Q: The target is tRNA pseudouridine synthase B from Mycoplasmoides gallisepticum, with this sequence: MDFNNKIVIIDKPKNISSAFCLNLFKKRFNIKKAGHNGTLDPLASGVLVVATNKRTKELSQLNQDDKQYLVKLKFNTHTDSYDRLGKVIRTTNYVPEIKQLNDYLTSLDNHSFYQLPPNFSALKVNGVRAYQLARKAVDFELEKRPTTIYKAKLISYYDDYAEILLDVKKGFYVRSFVVDLASQFNTTAMMVDLVRTRSGQYSLKDVIDYQFNK

The starting minibinder has this sequence: MSKKEKLELLQELLKDLIYILQEQFFKANEKYDEEEENGGKGEEEQKIMNQYTDMYEIIMKIQEIVKELL

The predicted pose of the binder on its target:
């Protein structure tokens, strides 16, 4: 299969970086130049939109696409990275009632606000990526950034776990959403799993039929 | 340890190995980005990156064999 000069939809496996996944793809299909439409956290899986060779000039436009995520969170634990890979820094003992959670999520339809990115992010602070500073426990400050939640829907809720489907503006930080959601209920939460199910017009239905283990 | 327990341990060790090689890939990728920003080609950094993604593909084949044995 020839993927040169194309837009290619990849299902990124969990636990590898977007750059790593892209390099696997490039090597496997003999692609000289490629880029993707927006970093997925290593923890996450799902839609990675790749542009190859001459199509890479379209990446700035593809980066502007809205996203859909399915997030799984666990209440009562707060970590420094806002996800299960981080160090536990605080615990709580309260899980909101399903009606309260549903009512809050429904209130978020077309909600625009300023979101504080997580410290473990790709944003630069004085020329250094925030996640690099966070790994070294160096103090720094991030600025809130404008974003929008178009829709938030509770998919499942059991014990202290919730799964939420999110339609959001580009640049939205799902990890921050999880922490902020828990704060609304005077509790804590961390992200335990994440799938990007859509980027712009592309969904998991559009992924190529290829497994990265050959 | 039982046979099953040994295979489950092997799966965990392979996950640890994937984590380690990604850290090395990340370092090479940072150097590659610096070379590109400075007008370089990053050919040596690209070779190193390819070595780590090749290692990952080998690990995935091993994981598949382990999964079949469970």
């Amino acid at each position: 299969m020839d993927f040169n000069n194309k837009i290619v939809i990849i299902d990124k496996p969990k636990n590898i970086s977007s750059a790593f996944c892209l390099n696997l793809f490039k090597k496997r299909f003999n692609i000289k130049k490629a880029g993707h439409n927006g970093t997925l956290d290593p923890l996450a899986s799902g839609v990675l939109v790749v542009a190859t060779n001459k199509r890479t000039k379209e990446l700035s436009q593809l980066n502007q696409d809205d996203k859909q995520y399915l997030v799984k969170l666990k209440f009562n634990t707060h970590t420094d990275s806002y996800d299960r890979l981080g160090k536990v820094i605080r615990t709580t003992n309260y899980v909101p009632e399903i009606k309260q959670l549903n009512d809050y999520l429904t209130s978020l339809d077309n909600h625009s606000f300023y979101q504080l990115p997580p410290n473990f992010s790709a944003l630069k602070v004085n020329g250094v990526r925030a996640y690099q500073l966070a790994r070294k426990a160096v103090d720094f400050e991030l600025e809130k950034r404008p974003t929008t939640i178009y829709k938030a829907k509770l998919i499942s809720y059991y014990d202290d776990y919730a799964e939420i489907l999110l339609d959001v503006k580009k640049g939205f930080y799902v990890r921050s959403f999880v922490v902020d959601l828990a704060s609304q209920f005077n509790t804590t939460a961390m992200m335990v799993d994440l799938v990007r199910t859509r980027s712009g017009q592309y969904s998991l239905k559009d992924v190529i039929d290829y497994q990265f283990n050959k | 340890m039982s046979k099953k327990e040994k295979l489950e341990l092997l799966q965990e060790l392979l996950k640890d190995l994937i984590y380690i090689l990604q850290e090395q890939f990340f370092k090479a990728n940072e150097k590659y980005d610096e070379e590109e920003e400075n007008g370089g080609k990053g050919e040596e950094e690209q070779k190193i990156m390819n070595q780590y993604t090749d290692m990952y593909e080998i690990i995935m084949k091993i994981q598949e064999i382990v999964k079949e044995l469970l």

A: All structures and binding outcomes here come from predictions of the complex, not from measurements.

Q: Would T53L leave the binder binding the target any differently from the starting design, our first reference?

A: No, essentially no differently in the prediction, so the reference stays. Binder T53, on helix 2, sits against target F20, N23 and L24 and hydrogen bonds to N23. Leucine gives up that bond but also reaches target K27, which may be an even trade.

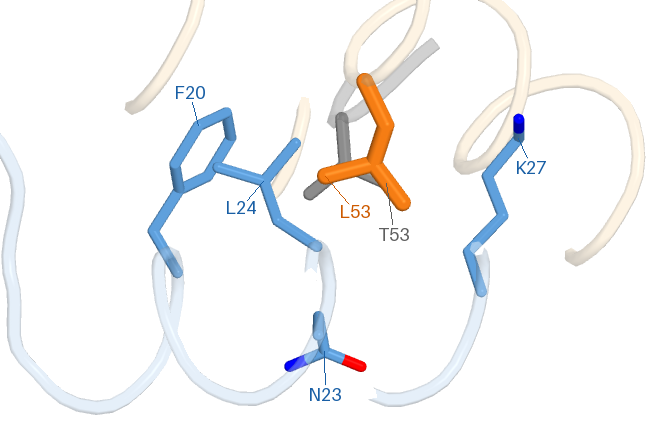
T53L beside target F20, N23, L24 and K27, with the old side chain gray, the new one orange and the target's residues blue. Only one of the repeated predictions is pictured each time, with dashes for its possible hydrogen bonds; the discussion ignores those that don't recur across predictions.

Q: Would F25I, E30I, N50S and D54Q together help or hurt the interaction?

A: Hurt, and badly, by the prediction. In the reference, binder F25 lies against target A19, F20 and N23, binder E30 and N50 hydrogen bond to target Q132 and N23 respectively, and binder D54 forms a salt bridge with target K27. The variant has no reliable placement, and no single mutation can be blamed.

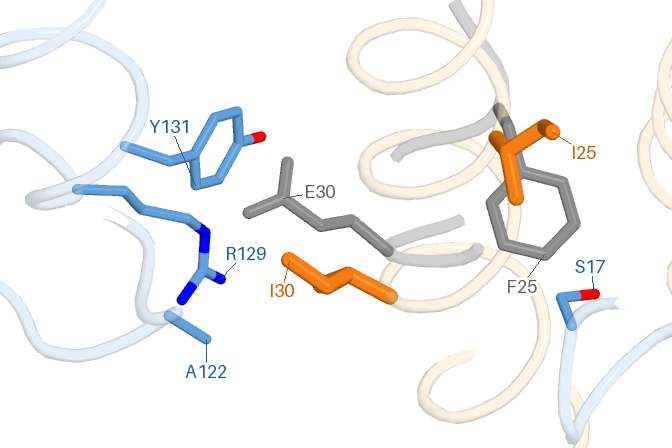
E30I and F25I with target S17, A122, R129 and Y131, the old binder laid onto the new pose.

Q: Will D16Q let the binder engage the target more strongly?

A: No, about as strongly, as modelled. Neither side chain at this helix 1 position keeps contact with the target. Binder D33 and E37 gain salt bridges to target R129, while binder Q22 loses its hydrogen bond to the backbone of target S17.

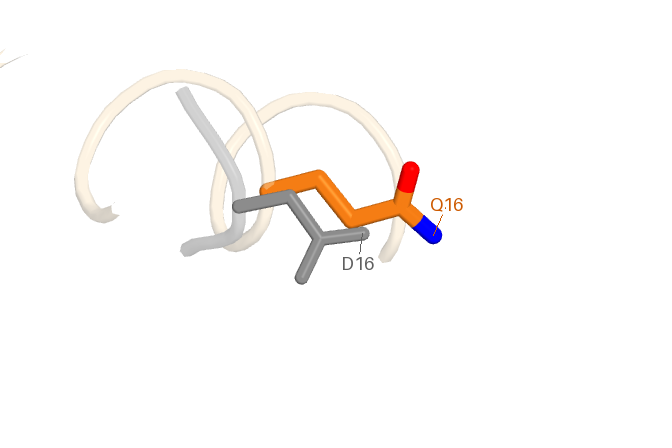
D16Q, with no target residue close enough to draw.

Q: Is the variant with E37W and Q46N worse at binding than the reference?

A: Yes, it is predicted to be far worse. Binder E37 only grazes target K124, and tryptophan finds no lasting partner. On helix 2, Q46 hydrogen bonds to target N23, which the shorter asparagine hardly reaches. That loss may contribute, but the two mutations are not separated.

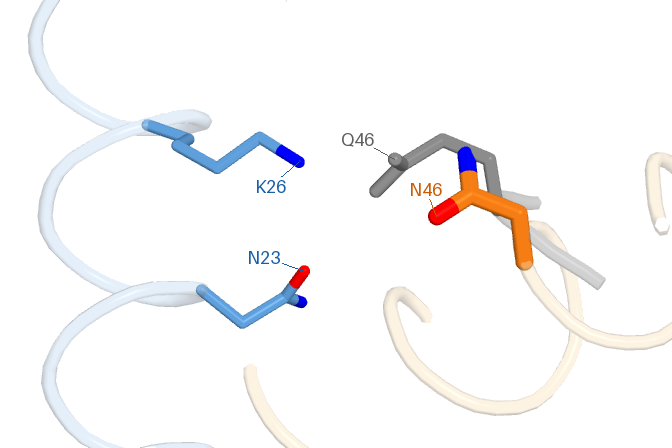
Q46N beside target N23 and K26.

Q: Does N50L sacrifice binding strength?

A: Yes, a great deal of predicted strength is lost, and the binder has no convincing position on the target. Binder N50 hydrogen bonds to target N23 and rests against target K27. Leucine is similar in size but lacks the amide, suggesting that this spot favors asparagine's polarity and shape.

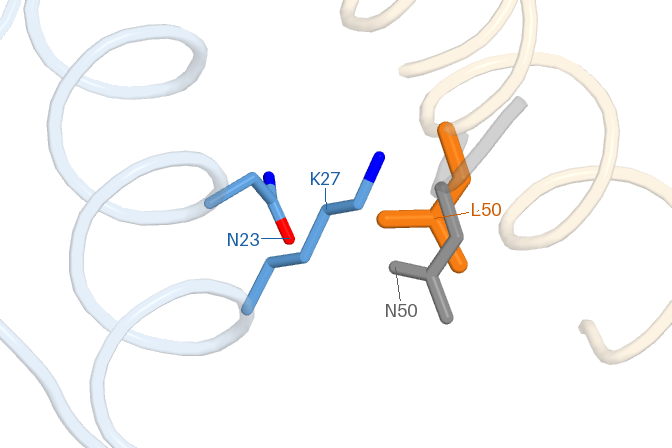
N50L beside target N23 and K27.

Q: Do I18T and F25V push the affinity up or down?

A: Far down, in the prediction, with no dependable binding arrangement. Binder I18 only brushes target N15 and I16, whereas F25 covers target A19, F20 and N23. Both replacements are smaller, and both are beta-branched, which suits helices poorly. Lost packing or a less stable helix 1 could be responsible.

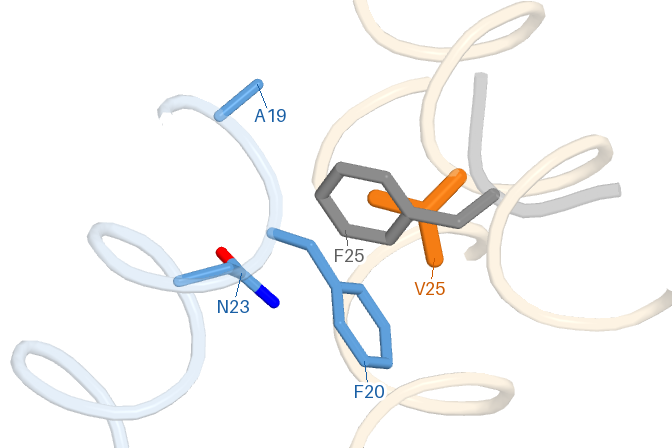
F25V beside target A19, F20 and N23.

Q: Would F25Y with T53D leave the binder binding any differently from the reference?

A: Yes, much more weakly, as computed, and the new contacts are too uncertain to read. Both original residues touch target F20 and N23. A hydroxyl and a charge near that phenylalanine could be costly to shield from water, though their shares are unknown.

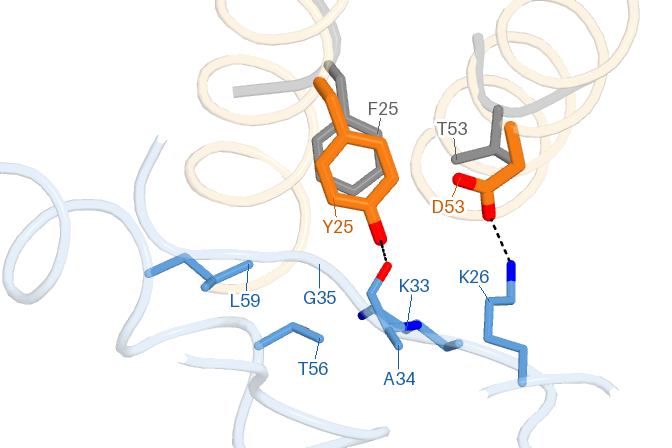
F25Y and T53D with target K26, K33, A34, G35, T56 and L59, the old binder laid onto the new pose.

Q: Would F26D help or hurt the interaction?

A: Neither, really, in the model. On helix 1, the F26 ring leans on target Y131, while aspartate hydrogen bonds to target S17 instead. Binder Q22 gains contact with S17 too, but loses its bond to the backbone of target N15, and binder E30 loses its bond to target Q132. The exchanges seem to balance.

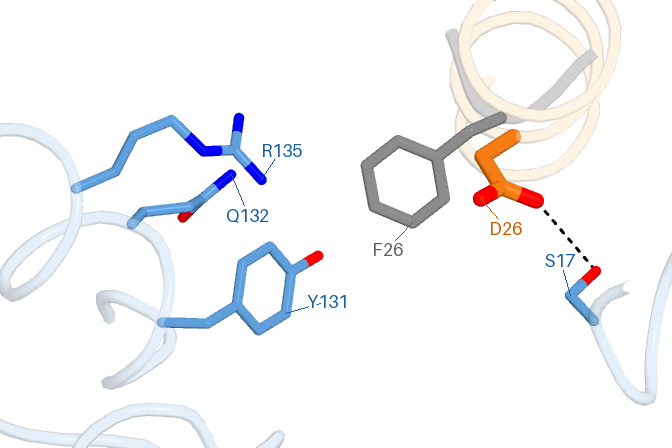
F26D with target S17, Y131, Q132 and R135.

Q: Will L9K, K15L, D16Q and E57P let the binder engage the target more strongly?

A: Yes, more strongly by prediction, and this variant becomes the reference. Binder L15 rests on target N15, where lysine has no lasting contact. One helical turn away, binder Y19 now hydrogen bonds to target N15 and lies against it and target L85. Binder positions 9 and 16 stay off the interface, and P57 only skims target L24, which E57 presses against. The added contact around target N15 is a plausible cause, but no mutation can be credited alone.

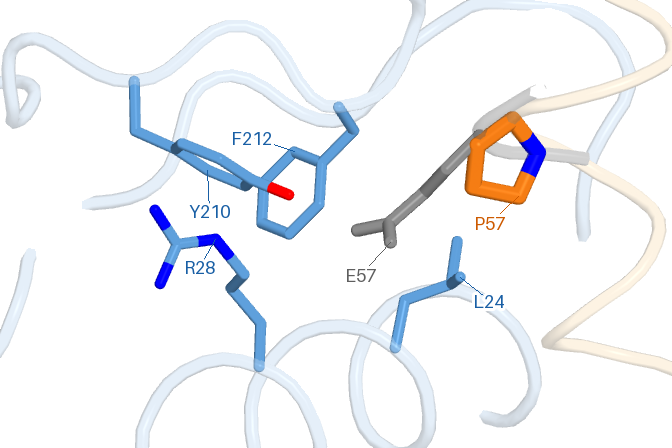
E57P with target L24, R28, Y210 and F212.

Q: Is the variant with F25W and N50Q worse at binding than this new reference?

A: Yes, it is expected to be worse. Binder W25 still covers target A19, F20 and N23, but Q50 lacks the hydrogen bond to target N23 and scarcely meets target K27. Binder Q46 also loses its bond to N23, and T53 its packing on target F20 and N23. The larger side chains may disturb the fit around this target helix.

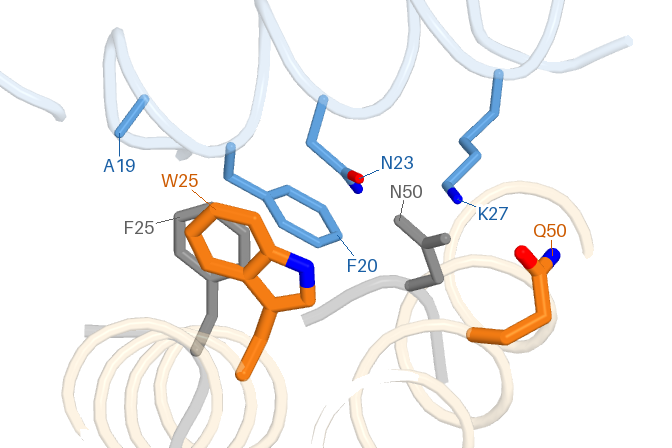
F25W and N50Q beside target A19, F20, N23 and K27.

Q: Does combining K27Q, T53I, D54S and M60N sacrifice binding strength?

A: Yes, predicted strength falls sharply, and no trustworthy complex emerges. The binder's own K27 has no regular target partner. The other mutations alter helix 2, where T53 meets target F20, N23 and L24, D54 pairs with target K27, and M60 touches target N213. Serine cannot keep the salt bridge, which is one possible cause among several.

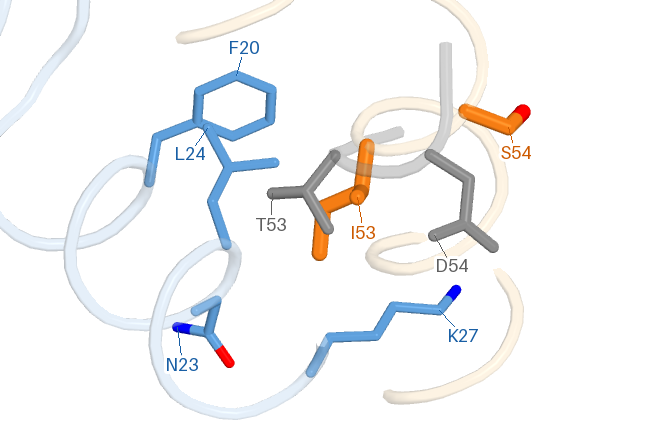
T53I and D54S beside target F20, N23, L24 and K27.

Q: Which way do Y56F and M60T push the affinity?

A: Neither direction, the prediction suggests. Binder F56 keeps the tyrosine's contacts with target I16, F20 and L24 and trades target F212 for P13, so the ring seems to matter more than the hydroxyl on this nonpolar patch. Binder T60 touches target N213 as methionine does.

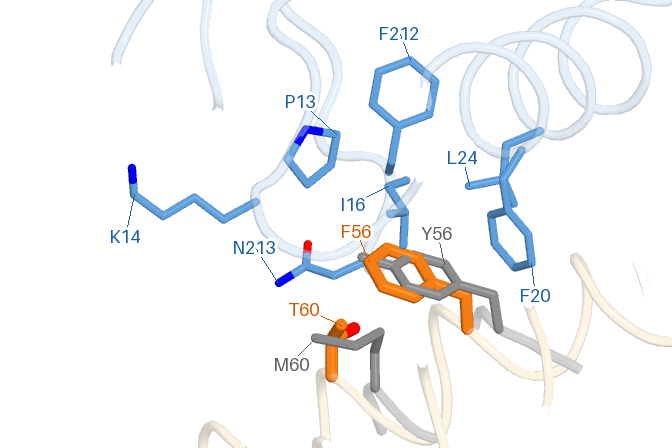
Y56F and M60T with target P13, K14, I16, F20, L24, F212 and N213.

Q: Would Y19M with N50Q leave the binder binding any differently from the reference?

A: Yes, far more weakly in the prediction, which cannot place the variant with any certainty. In the reference, binder Y19 hydrogen bonds to target N15 and lies against it and target L85, while binder N50 hydrogen bonds to target N23. Methionine has neither ring nor hydroxyl, and glutamine holds its amide one carbon farther out. Every variant so far that replaces N50 fares worse, which casts suspicion on N50Q without clearing Y19M.

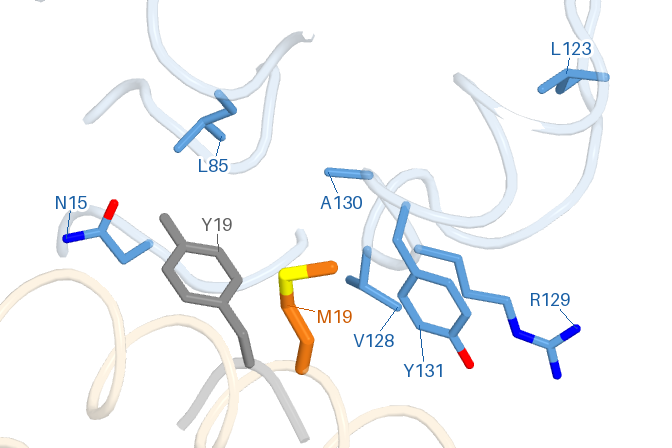
Y19M with target N15, L85, L123, V128, R129, A130 and Y131.

Q: Would T53L, made in the current reference, help or hurt the interaction?

A: Help, slightly, as predicted, and the mutation is carried forward. Leucine again exchanges the hydrogen bond to target N23 for contact with target K27. This time the binder shifts. Its L21 and F26 settle on target F20, and F26 also on target A19, while its Q46 loses the bond to target N23, its F25 leaves target A19 and its Y19 leaves target L85. The same mutation is neutral in the starting design, so its value appears to depend on the surrounding sequence.

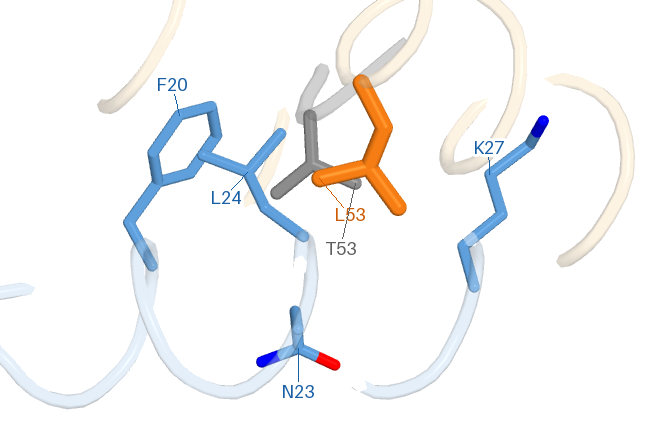
T53L beside target F20, N23, L24 and K27.

Q: Will Y19E, E23A, L53S and P57D let the binder engage the target more strongly?

A: No, much less strongly, as modelled. Binder positions 19 and 23 have no regular target partner before or after. Binder S53 hydrogen bonds to target N23 but gives up leucine's packing on target F20, N23, L24 and K27. Binder D57 forms a salt bridge with target R28 in place of proline's contact with target N213. The binder moves, and its L21 and Q22 come off target F20. The new polar contacts apparently do not repay the lost packing, though the four mutations cannot be judged apart.

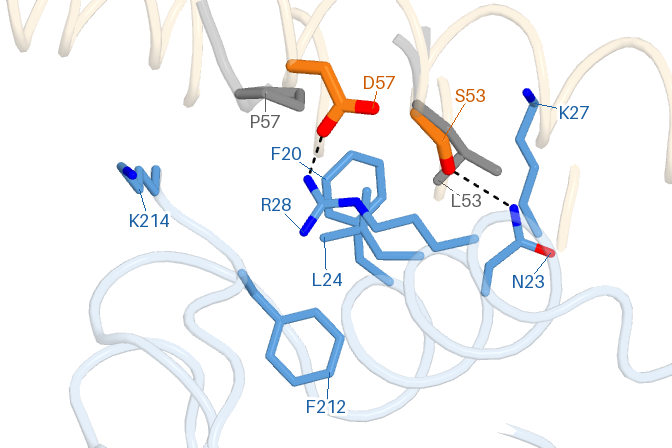
L53S and P57D with target F20, N23, L24, K27, R28, F212 and K214.

Q: Is the E35K variant worse at binding than the reference?

A: No, it is computed to be equivalent, and the reference stays. Neither glutamate nor lysine at this helix 1 position holds on to the target, which may be why reversing the charge is tolerated. Binder E12, Q16 and Y19 pick up contacts with target N126, V128 and A130 respectively, without evident benefit.

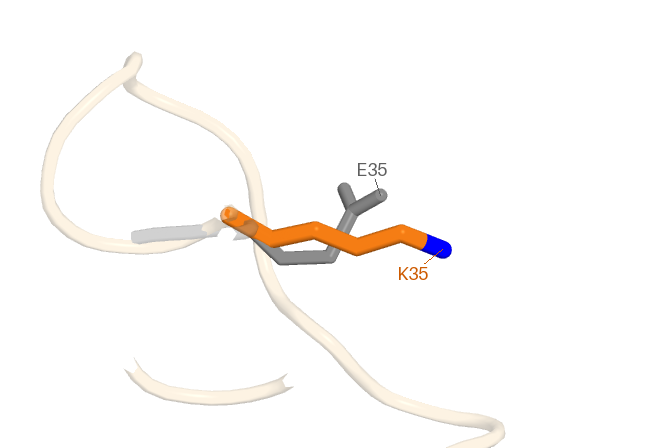
E35K, the old binder laid onto the new pose, with no target residue close enough to draw.

Q: Does Y19F sacrifice binding strength?

A: No, predicted strength is preserved, and the reference is unchanged. Binder Y19 has no consistent target contact in this reference, and phenylalanine only grazes target N15. The hydroxyl seems dispensable in this setting.

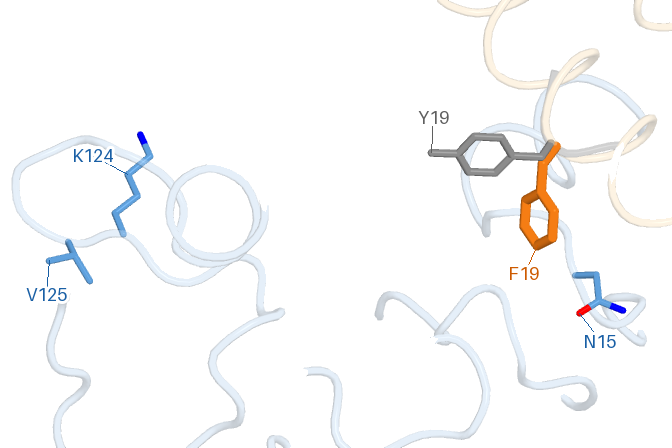
Y19F with target N15, K124 and V125.

Q: Do Q11L, Y19F, F26D and M60V together push the affinity up or down?

A: Slightly down, by the prediction. Binder position 11 stays away from the target, F19 rests on target N15 and L85, and V60 keeps methionine's contact with target N213. Binder F26 lies against target A19 and F20 in this reference, whereas D26 merely brushes target S17. F26D is neutral in the starting design, where the ring meets target Y131, so it may cost more now that the ring helps cover target F20. This variant does not isolate that effect.

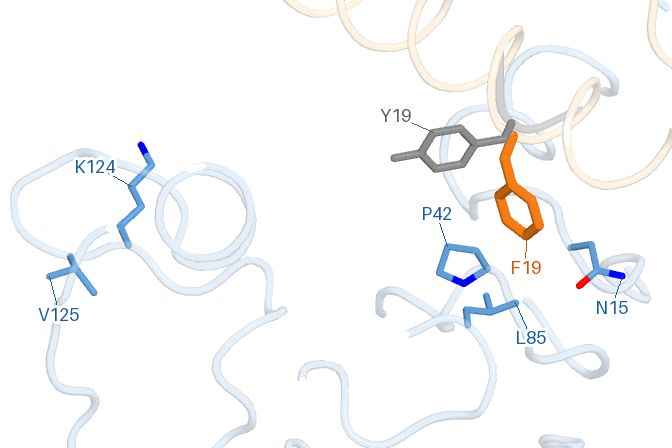
Y19F with target N15, P42, L85, K124 and V125.

Q: Would I20K with M60V leave the binder binding any differently from the reference?

A: Yes, slightly more strongly, as predicted, and both mutations are kept. Binder position 20, on helix 1, has no lasting target contact with either side chain. On helix 2, M60 touches only target N213, while V60 meets target F212 as well. A compact nonpolar side chain may suit that aromatic neighbor, but neither mutation appears alone, so the credit cannot be divided.

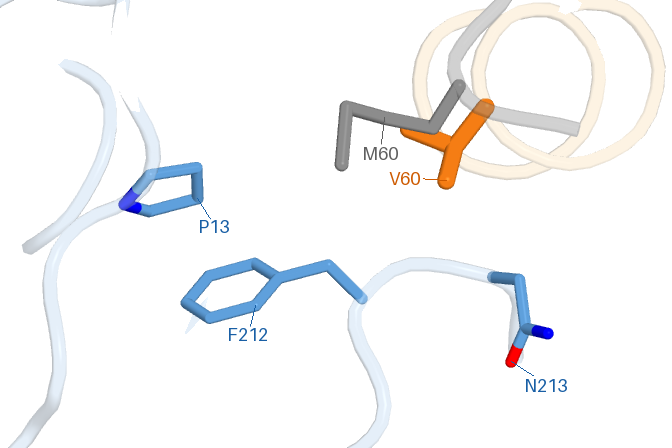
M60V with target P13, F212 and N213.

Q: Which design is best overall?

A: That last variant, which is predicted to bind far better than the start and has a confidently modelled interface. It carries L9K, K15L, D16Q, I20K, T53L, E57P and M60V, giving this sequence: MSKKEKLEKLQELLLQLIYKLQEQFFKANEKYDEEEENGGKGEEEQKIMNQYLDMYPIIVKIQEIVKELL

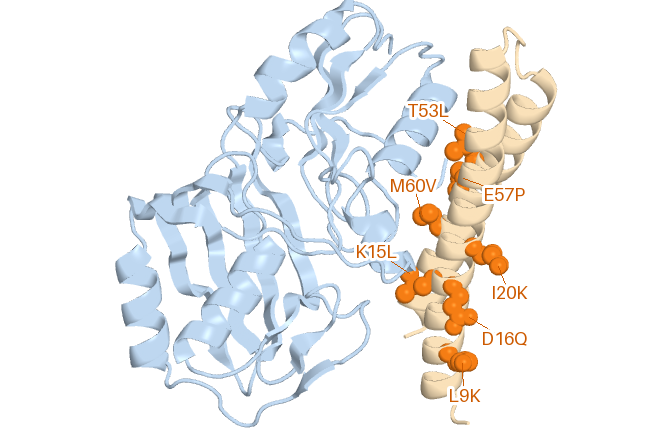
The whole final complex, with the target pale blue, the binder pale orange and the side chains that differ from the start as orange spheres.

Q: What does this target want from a binder?

A: The predictions favor nonpolar and aromatic side chains around target F20, supplied by binder L21, F25 and F26 on helix 1 and L53 and Y56 on helix 2. Leucine at 53 matches or slightly betters threonine, and phenylalanine appears acceptable at 56.

Around that core, they favor well-placed polar groups: binder Q22 bonding to the backbone of target N15 and S17, D54 pairing with target K27, and asparagine at 50. Every variant lacking N50 fares worse, although in the final design it only rests against target K27, so its hydrogen bond may not be the whole reason. At the edges, binder L15 and Y19 meet target N15, while P57, V60, K61 and E64 meet the target loop from F212 to K214. Their individual worth is less certain.

The predictions argue against replacing binder N50 and, on the evidence of combined mutations only, against replacing F25, removing the charge of D54, or putting serine or aspartate at 53. They give no support for trading packing on target F20 for extra hydrogen bonds or salt bridges.